Designing a nanobody against an ATPase

Target ATPase sequence, possibly a single domain: MKQRSQSERVRPARWSPFAVEPIHNRYRQPDKAPAASCCPVCGAVYLKGRWLWRSPPPGATSLICSACQRAADQMPAARIHLSGDFEAAHREEILTLARHREADLRADHPMERIMAVESTSSGTDILTTGFHLARDIGHAIHHAFHGHLTFDYGNAETELHVKWSR

Starting nanobody sequence: QVQLVESGGGVVQAGGSLRLSCAASGSGFYIIEMAWYRQAPGNVRRLVAAIRMANGKTNYEDSVRGRFTISRDNAENTVSLQMNSLKPEDTAIYYCNVRFLEIGTLERGDSWGQGTQVTVSS

Co-folded model of the target and the binder:
């Protein structure tokens, strides 16, 4: 139907009126973070230089974590592009595997999350807040379903493109 | 779920002023930014002004810059639009918009108010 009116007003090209330049280091943890902080979005707690899943200590300050900040800014650390006839036919099975890998990795690494799954003209994109998760998902998909897997680093610290097809 | 309550619209003479207000309520989400859009009959909805809730950074459409001021109240999750030096061309339905992340899932979302009419007569 419409596909392009009010929903069109923001969804396809511009979700936010605030343009964010791709400055990859903006998502590093601030050097002067308080001794204990809690992310108001996901609940992860920052203690002694690490984000952890635990109850926030009394008096913990509010600090949005890098994963949630990337999601808010639509600036993923990595992108996984899935394509091919097999992918199209088995999309839900592949996505279920990806979500299982996220659950496993995020237990000890709260900053490694899936932030979006998007349809594209040639397949599916999975966007992640950490590149270790994207690499892990790529390897898991290749191990389970074979196909062709490549990794392309645009910037080793801030951007990874994983491509898989079958 | 985010619920938005808008107020402050009405009829005013050219050169006059109005102040719009929008309050967001509900739980389970983190508000990133709030904005005002407007839509005149037969036209698309267009951005008027937006404000980032965490740091107060603003963005204005060129035609309202210098005349309209958006401000925030983080304690009340409220945004206001002070509209000065109003012109007949500002006549439109004004919509509040909130953009947010769902807590837990990081899913992006937005919500719209029902709209409030602003009519500027010559």
């Amino acid at each position: 139907m419409k596909q392009r009116s009010q929903s069109e007003r923001v969804r396809p090209a511009r979700w936010s009126p605030f343009a964010v330049e791709p400055i990859h280091n903006r998502y590093r943890q601030p050097d002067k973070a308080p001794a204990a902080s809690c992310c108001p979005v996901c609940g992860a707690v920052y203690l002694k230089g690490r984000w952890l899943w635990r109850s926030p200590p009394p008096g913990a300050t509010s600090l949005i974590c890098s994963a949630c900040q990337r999601a808010a800014d639509q600036m993923p650390a990595a992108r996984i592009h899935l394509s091919g006839d097999f992918e199209a036919a088995h999309r839900e099975e592949i996505l279920t595997l990806a979500r299982h890998r996220e659950a496993d990795l995020r237990a000890d690494h709260p900053m490694e999350r899936i932030m979006a799954v998007e349809s594209t003209s040639s397949g599916t994109d999975i966007l992640t807040t950490g590149f270790h998760l994207a690499r892990d998902i790529g390897h898991a998909i290749h191990h389970a379903f074979h196909g062709h897997l490549t990794f392309d680093y645009g910037n080793a610290e801030t951007e990874l493109h994983v491509k898989w097809s079958r | 779920q985010v619920q938005l309550v808008e107020s402050g619209g009405g009829v005013v003479q050219a050169g006059g002023s109005l102040r719009l207000s929008c309050a967001a309520s509900g739980s389970g989400f983190y508000i990133i930014e709030m904005a005002w859009y407007r839509q005149a009959p037969g036209n698309v909805r267009r951005l008027v002004a937006a404000i980032r809730m965490a740091n107060g950074k603003t963005n204005y459409e060129d035609s309202v810059r210098g005349r309209f001021t958006i401000s925030r109240d983080n304690a009340e999750n409220t945004v206001s639009l002070q509209m000065n030096s109003l012109k007949p061309e500002d006549t439109a339905i004004y919509y509040c918009n909130v953009r947010f992340l769902e807590i837990g899932t990081l899913e992006r979302g937005d919500s719209w108010g029902q709209g409030t009419q602003v009519t500027v007569s010559s």

The site has two main parts. A target loop, R14 to A19, displays P17 and F18 to the binder's CDR2 and nearby residues. A helical stretch, A67 to D73, faces CDR1 and CDR3, with target P40, V41, I64, Q74 and R113 nearby. Numbering is sequential along each chain, not by an antibody scheme.

All structures and binding effects here are computed, not measured. Each design edits the incumbent, the best binder so far, and is compared with it.

Design 1. Predicted affinity following R52G and G104A turns out much lower. In CDR2, R52 packs on target F18 and forms a salt bridge with D73, and glycine can do neither. G104, in CDR3, only grazes the target. The variant has no reliable pose, so the lost bridge is a plausible cause but unproven.

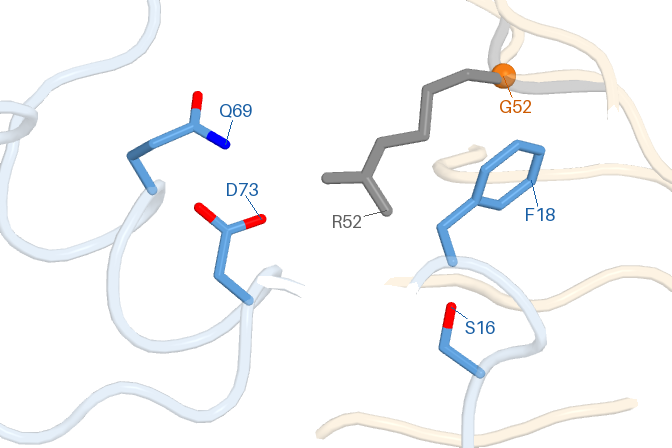
R52G laid onto the earlier pose near target F18 and D73, with the old side chain gray, the new one orange and target residues blue. These views use one predicted model apiece and draw its polar contacts as dashes; the text follows the consensus of the predictions, so the two can differ.

Design 2. The binder is altered by L101F and G104A. Its predicted grip is thereby greatly loosened. L101, in CDR3, rests on target A71 and A72, where a rigid ring may fit poorly. No pose is dependable, and G104A, shared with design 1, could account for both losses.

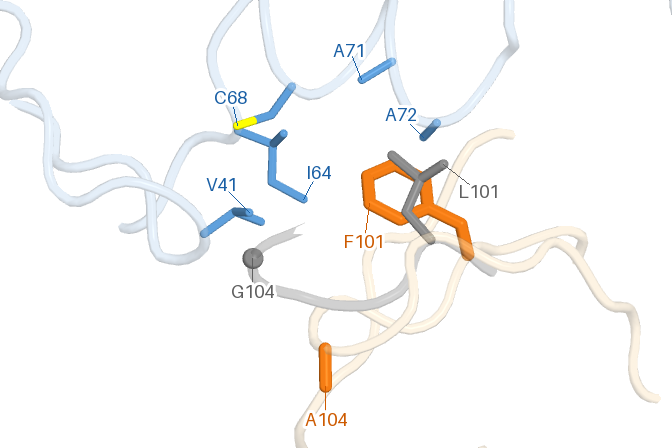
L101F and G104A beside target V41, C68, A71 and A72.

Design 3. Checked in silico, I32W with A50R looks like a downgrade. I32, in CDR1, lies against target A72, and A50, in CDR2, against P17 and F18. Both replacements are far larger and may crowd these surfaces, although the pose is too uncertain to tell.

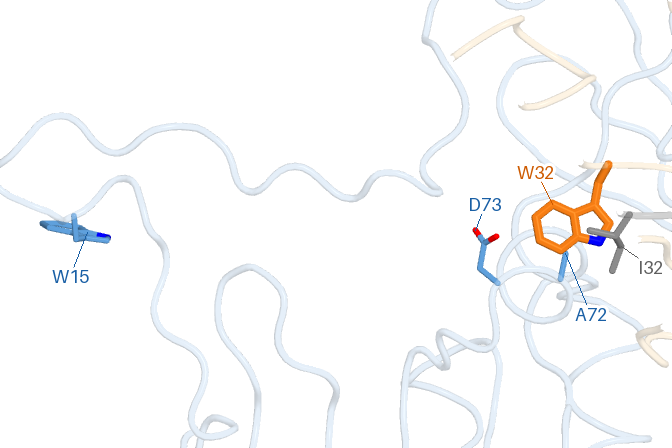
I32W beside target W15, A72 and D73.

Design 4. Computed affinity following N59E and L101A turns out lower. N59, in CDR2, packs on target F18 and hydrogen-bonds to the P17 backbone. Proline offers only its carbonyl, and glutamate has no hydrogen to donate to it. Alanine at 101 also removes hydrophobic surface. Either change could explain the loss, and no trustworthy pose emerges.

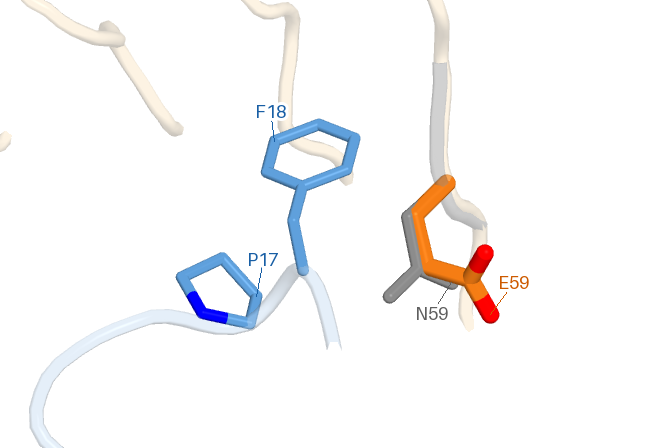
N59E laid onto the earlier pose, with target P17 and F18.

Design 5. With Y30V and N59Y, the modelled grip loosens. Y30, in CDR1, covers the hydrophobic patch of target P40, V41 and I64, which valine may be too short to span. Tyrosine at 59 would struggle to copy the backbone bond of the compact asparagine. Without a settled pose, both ideas remain inferences.

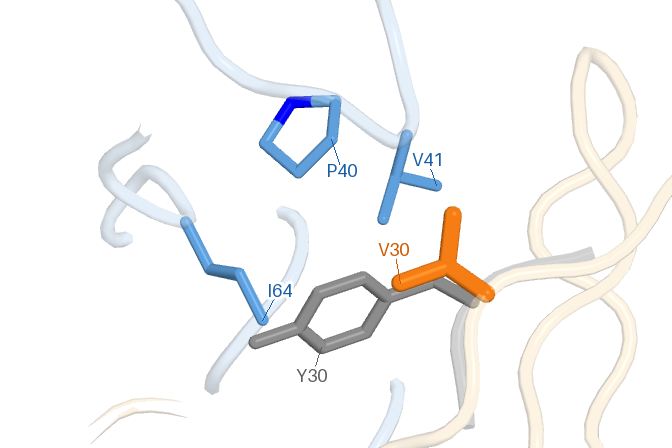
Y30V beside target P40, V41 and I64.

Design 6. In silico, Y30P with F100Y looks like a large downgrade. Proline removes the ring from that same patch and constrains the CDR1 backbone. F100, in CDR3, has no steady target contact, which makes Y30P the likelier cause, but the variant cannot be placed with confidence.

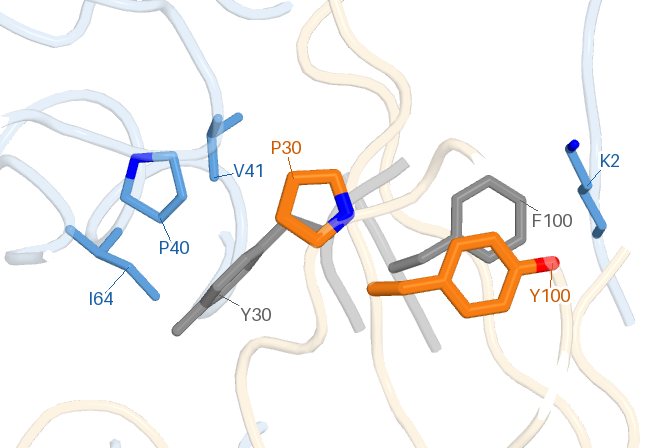
Y30P and F100Y, with target K2, P40, V41 and I64.

Design 7. Predicted affinity following L106M and R108Y, both in CDR3, turns out much higher. L106 packs on target C68, A71 and R113; the longer, flexible methionine keeps these and reaches A67 and M115. R108 packs on target W15 and Q74 and hydrogen-bonds to Q74, whereas tyrosine packs on R14 and Q74. Removing a positive charge from this arginine-rich neighborhood may help. The pose shifts, bringing binder E33 onto target P17 and binder L101 onto target C68. The edits share the credit and enter the new incumbent together.

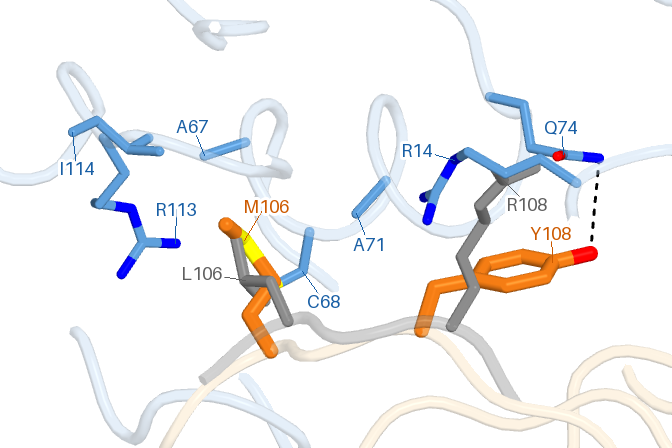
L106M and R108Y among target R14, A67, C68, A71, Q74 and R113.

Design 8. The binder is altered by I32V and G109I. Its predicted grip is thereby tightened. Valine keeps the contact with target A72 using a smaller side chain. In CDR3, I109 brushes target R9 and R14, where glycine had no steady partner. Binder E33 loses its hydrogen bond to target S16, so the contacts do not readily explain the gain. Both edits are kept.

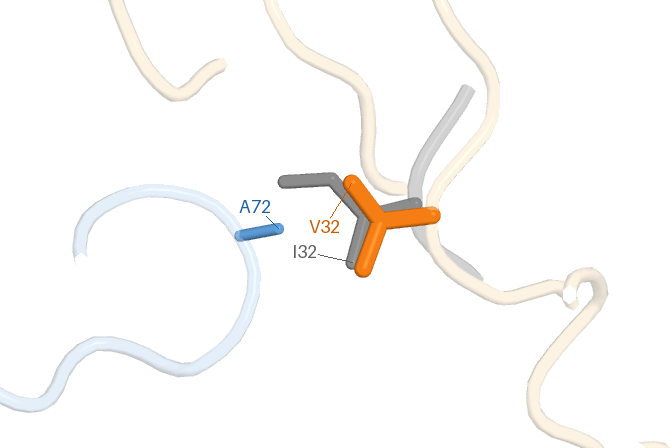
I32V beside target A72.

Design 9. Checked in silico, F100T with D110S looks like a major downgrade. Neither residue at 100 holds a target contact, though the ring may support CDR3. D110 forms a salt bridge with target R14, while S110 instead makes a backbone hydrogen bond with target E8. The pose shifts, and binder Y108 leaves target R14 for V10. New contacts with target R4 and S7 apparently do not compensate.

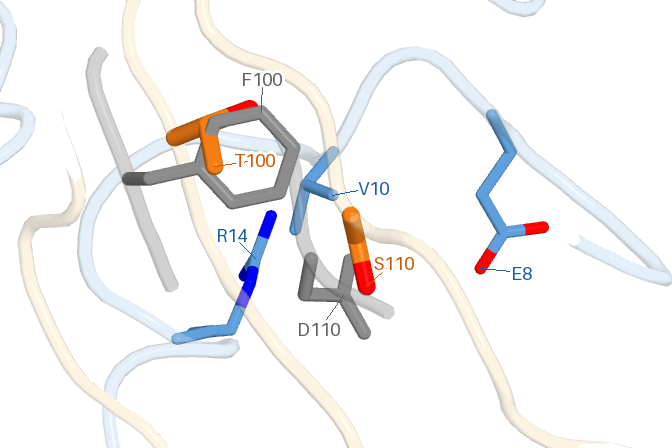
D110S and F100T, with target E8, V10 and R14.

Design 10. Modelled affinity following Y30W and E33K turns out far lower. Tryptophan enlarges the ring on the target's P40, V41 and I64 patch. Lysine reverses the charge of a CDR1 residue packed on target P17 and F18, in a binder that already carries R52 and R99. Crowding or repulsion may be responsible; no reliable pose decides between them.

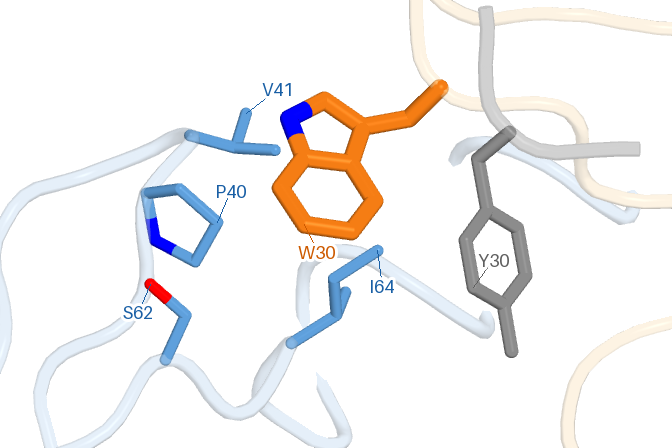
Y30W beside target P40, V41, S62 and I64.

Design 11. The CDR2 edits R52F and T58V sharply loosen the predicted grip. In the incumbent, R52 packs on target F18, bridges to D73 and hydrogen-bonds to the A72 backbone. Phenylalanine could supply only the packing. T58 has just a glancing contact with target F18, so suspicion falls on R52F, though the pose is unresolved.

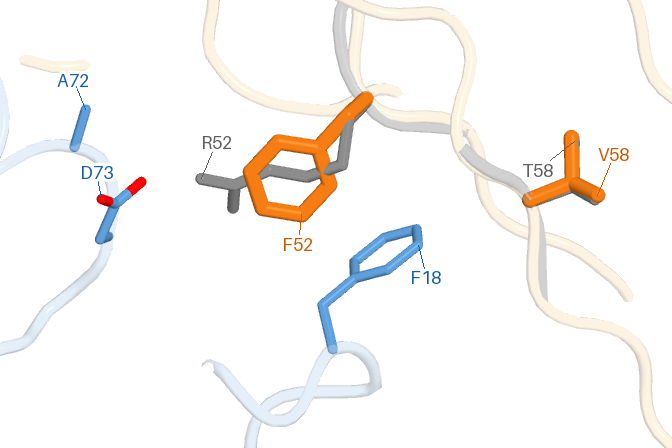
R52F and T58V laid onto the earlier pose, with target F18, A72 and D73.

Design 12. In silico, A50F with T58V looks like a steep downgrade. The methyl of A50 already reaches target P17 and F18, suggesting little room for a ring. There is no dependable pose, however, and the recurring T58V may itself be harmful.

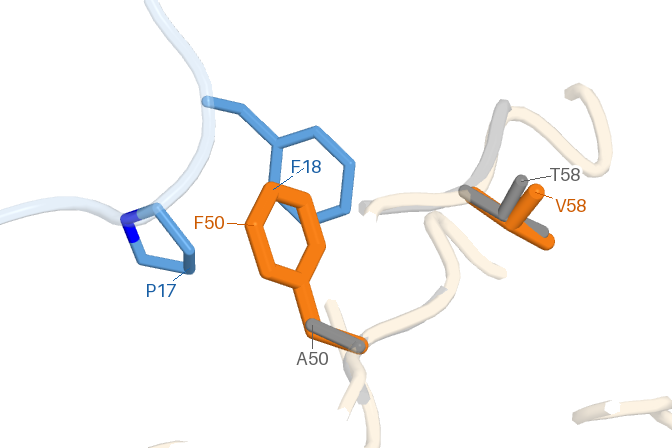
A50F and T58V laid onto the earlier pose, with target P17 and F18.

Design 13. Expected affinity following G104S and Y108F turns out much lower. G104 now makes a backbone hydrogen bond with target V41, possibly in a conformation that only glycine adopts easily. That would also fit both G104A results. Y108 packs on target R14, A72 and Q74, and phenylalanine removes only its hydroxyl. With the pose uncertain, neither edit can be cleared.

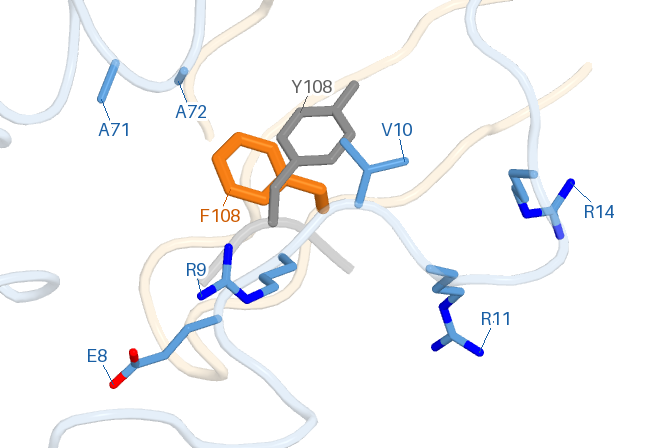
Y108F, with target R9, R11, R14, A71 and A72.

Design 14. The binder is altered by R52T and L101F. Its computed grip is thereby greatly loosened, and it finds no convincing pose. Threonine is uncharged and too short to replace the bridge to target D73. L101 by now nestles among target V41, C68, A71 and A72, where a ring may again be awkward.

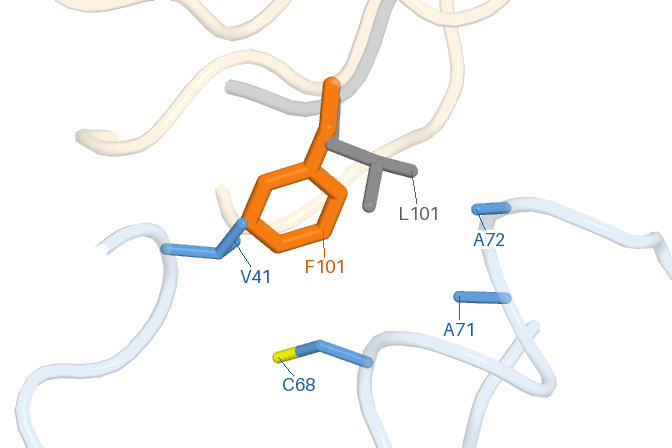
L101F laid onto the earlier pose among target V41, C68, A71 and A72.

Design 15. Checked in silico, E33D with R99K looks like an upgrade. Both edits preserve charge. Aspartate keeps the packing on target P17 and F18. In CDR3, R99 hydrogen-bonds to the target's W15 backbone but sits near the like charge of R14; lysine gives up both and packs on P17. Binder Y108 gains a backbone hydrogen bond to target R14, while binder D110 loses its salt bridge there. Reduced repulsion may outweigh the lost bonds. The pair joins the incumbent.

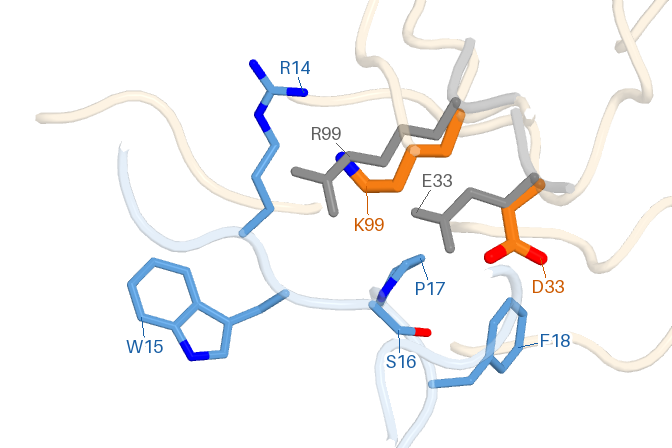
E33D and R99K along target R14 to F18.

Design 16. Predicted affinity following L101M and Y108T turns out lower. Methionine keeps target V41, C68 and A72 but loses A71. Threonine hydrogen-bonds to the A71 backbone and still touches A72, yet gives up R14 and Q74. Binder K99 and M106 also lose target P17 and R113, respectively. The new bond seems a poor trade for so much packing.

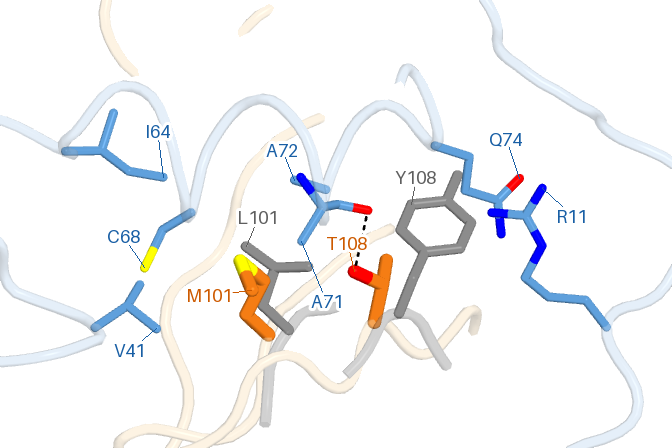
Y108T and L101M, with target V41, C68, A71, A72 and Q74.

Design 17. With A50R and K57L in CDR2, the modelled grip loosens greatly. R50 packs on target W15 and P17 in place of alanine's P17 and F18, while leucine keeps lysine's contact with F18. The pose shifts: binder D33 and K99 leave target P17, and Y108 loses its bond to target R14. Bulk at 50 may pry this region apart, consistent with designs 3 and 12.

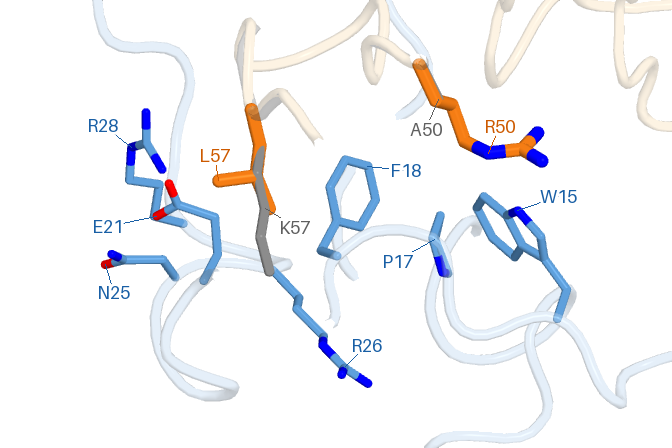
K57L and A50R near target W15, P17 and F18, with the old binder laid onto the new pose.

Design 18. In silico, I51L with Y108L looks like a large downgrade. Either residue at 51, in CDR2, only skims target F18. Leucine at 108 retains target Q74 but loses A72 and both the packing and the backbone bond at R14. Binder L47 and I109 gain packing on target P17 and R9, respectively, apparently too little to replace the tyrosine.

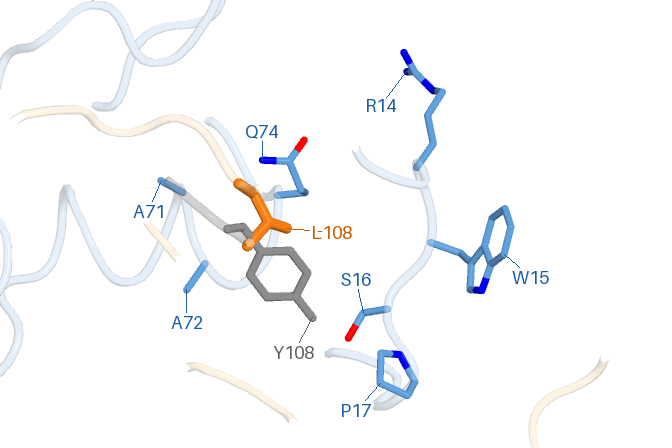
Y108L, with target R14, W15, A72 and Q74.

The best binder overall is design 15, which carries I32V, E33D, R99K, L106M, R108Y and G109I. It has a confidently modelled interface and is predicted to bind far better than the start.

Final sequence: QVQLVESGGGVVQAGGSLRLSCAASGSGFYIVDMAWYRQAPGNVRRLVAAIRMANGKTNYEDSVRGRFTISRDNAENTVSLQMNSLKPEDTAIYYCNVKFLEIGTMEYIDSWGQGTQVTVSS

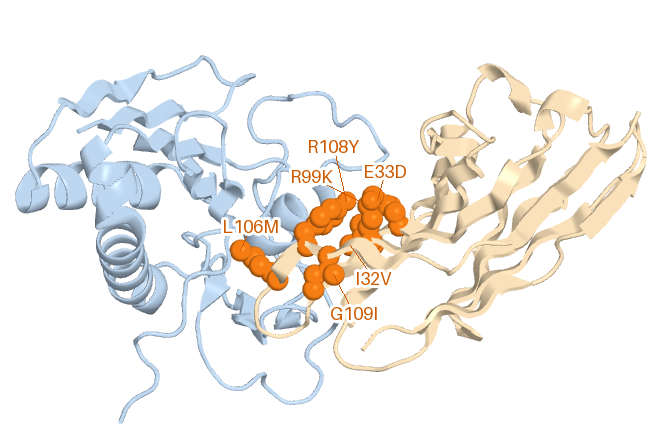
The final complex, with the target pale blue, the binder pale orange and side chains that differ from the start as orange spheres.

What does this target want? Edits came in pairs, so single-position preferences are inferences. Around target P17 and F18, the predictions favor a small residue at binder position 50, a short acid at 33, lysines at 57 and 99, and a hydrogen-bond donor such as asparagine at 59. Arginine at 52 links target F18 to D73.

Along the target helix and its neighbors, they favor moderate aliphatic side chains at 32 and 101 and a flexible methionine at 106. Tyrosine at 30 covers the patch around target V41, which binder I103 and the backbone of G104 also engage. Tyrosine at 108 spans target R14, A72 and Q74, and glutamate at 107 pairs with target R9.

The predictions argue against bulk at 50, a ring at 101, charge reversal at 33, any side chain at 104, and giving up R52 or either of those tyrosines.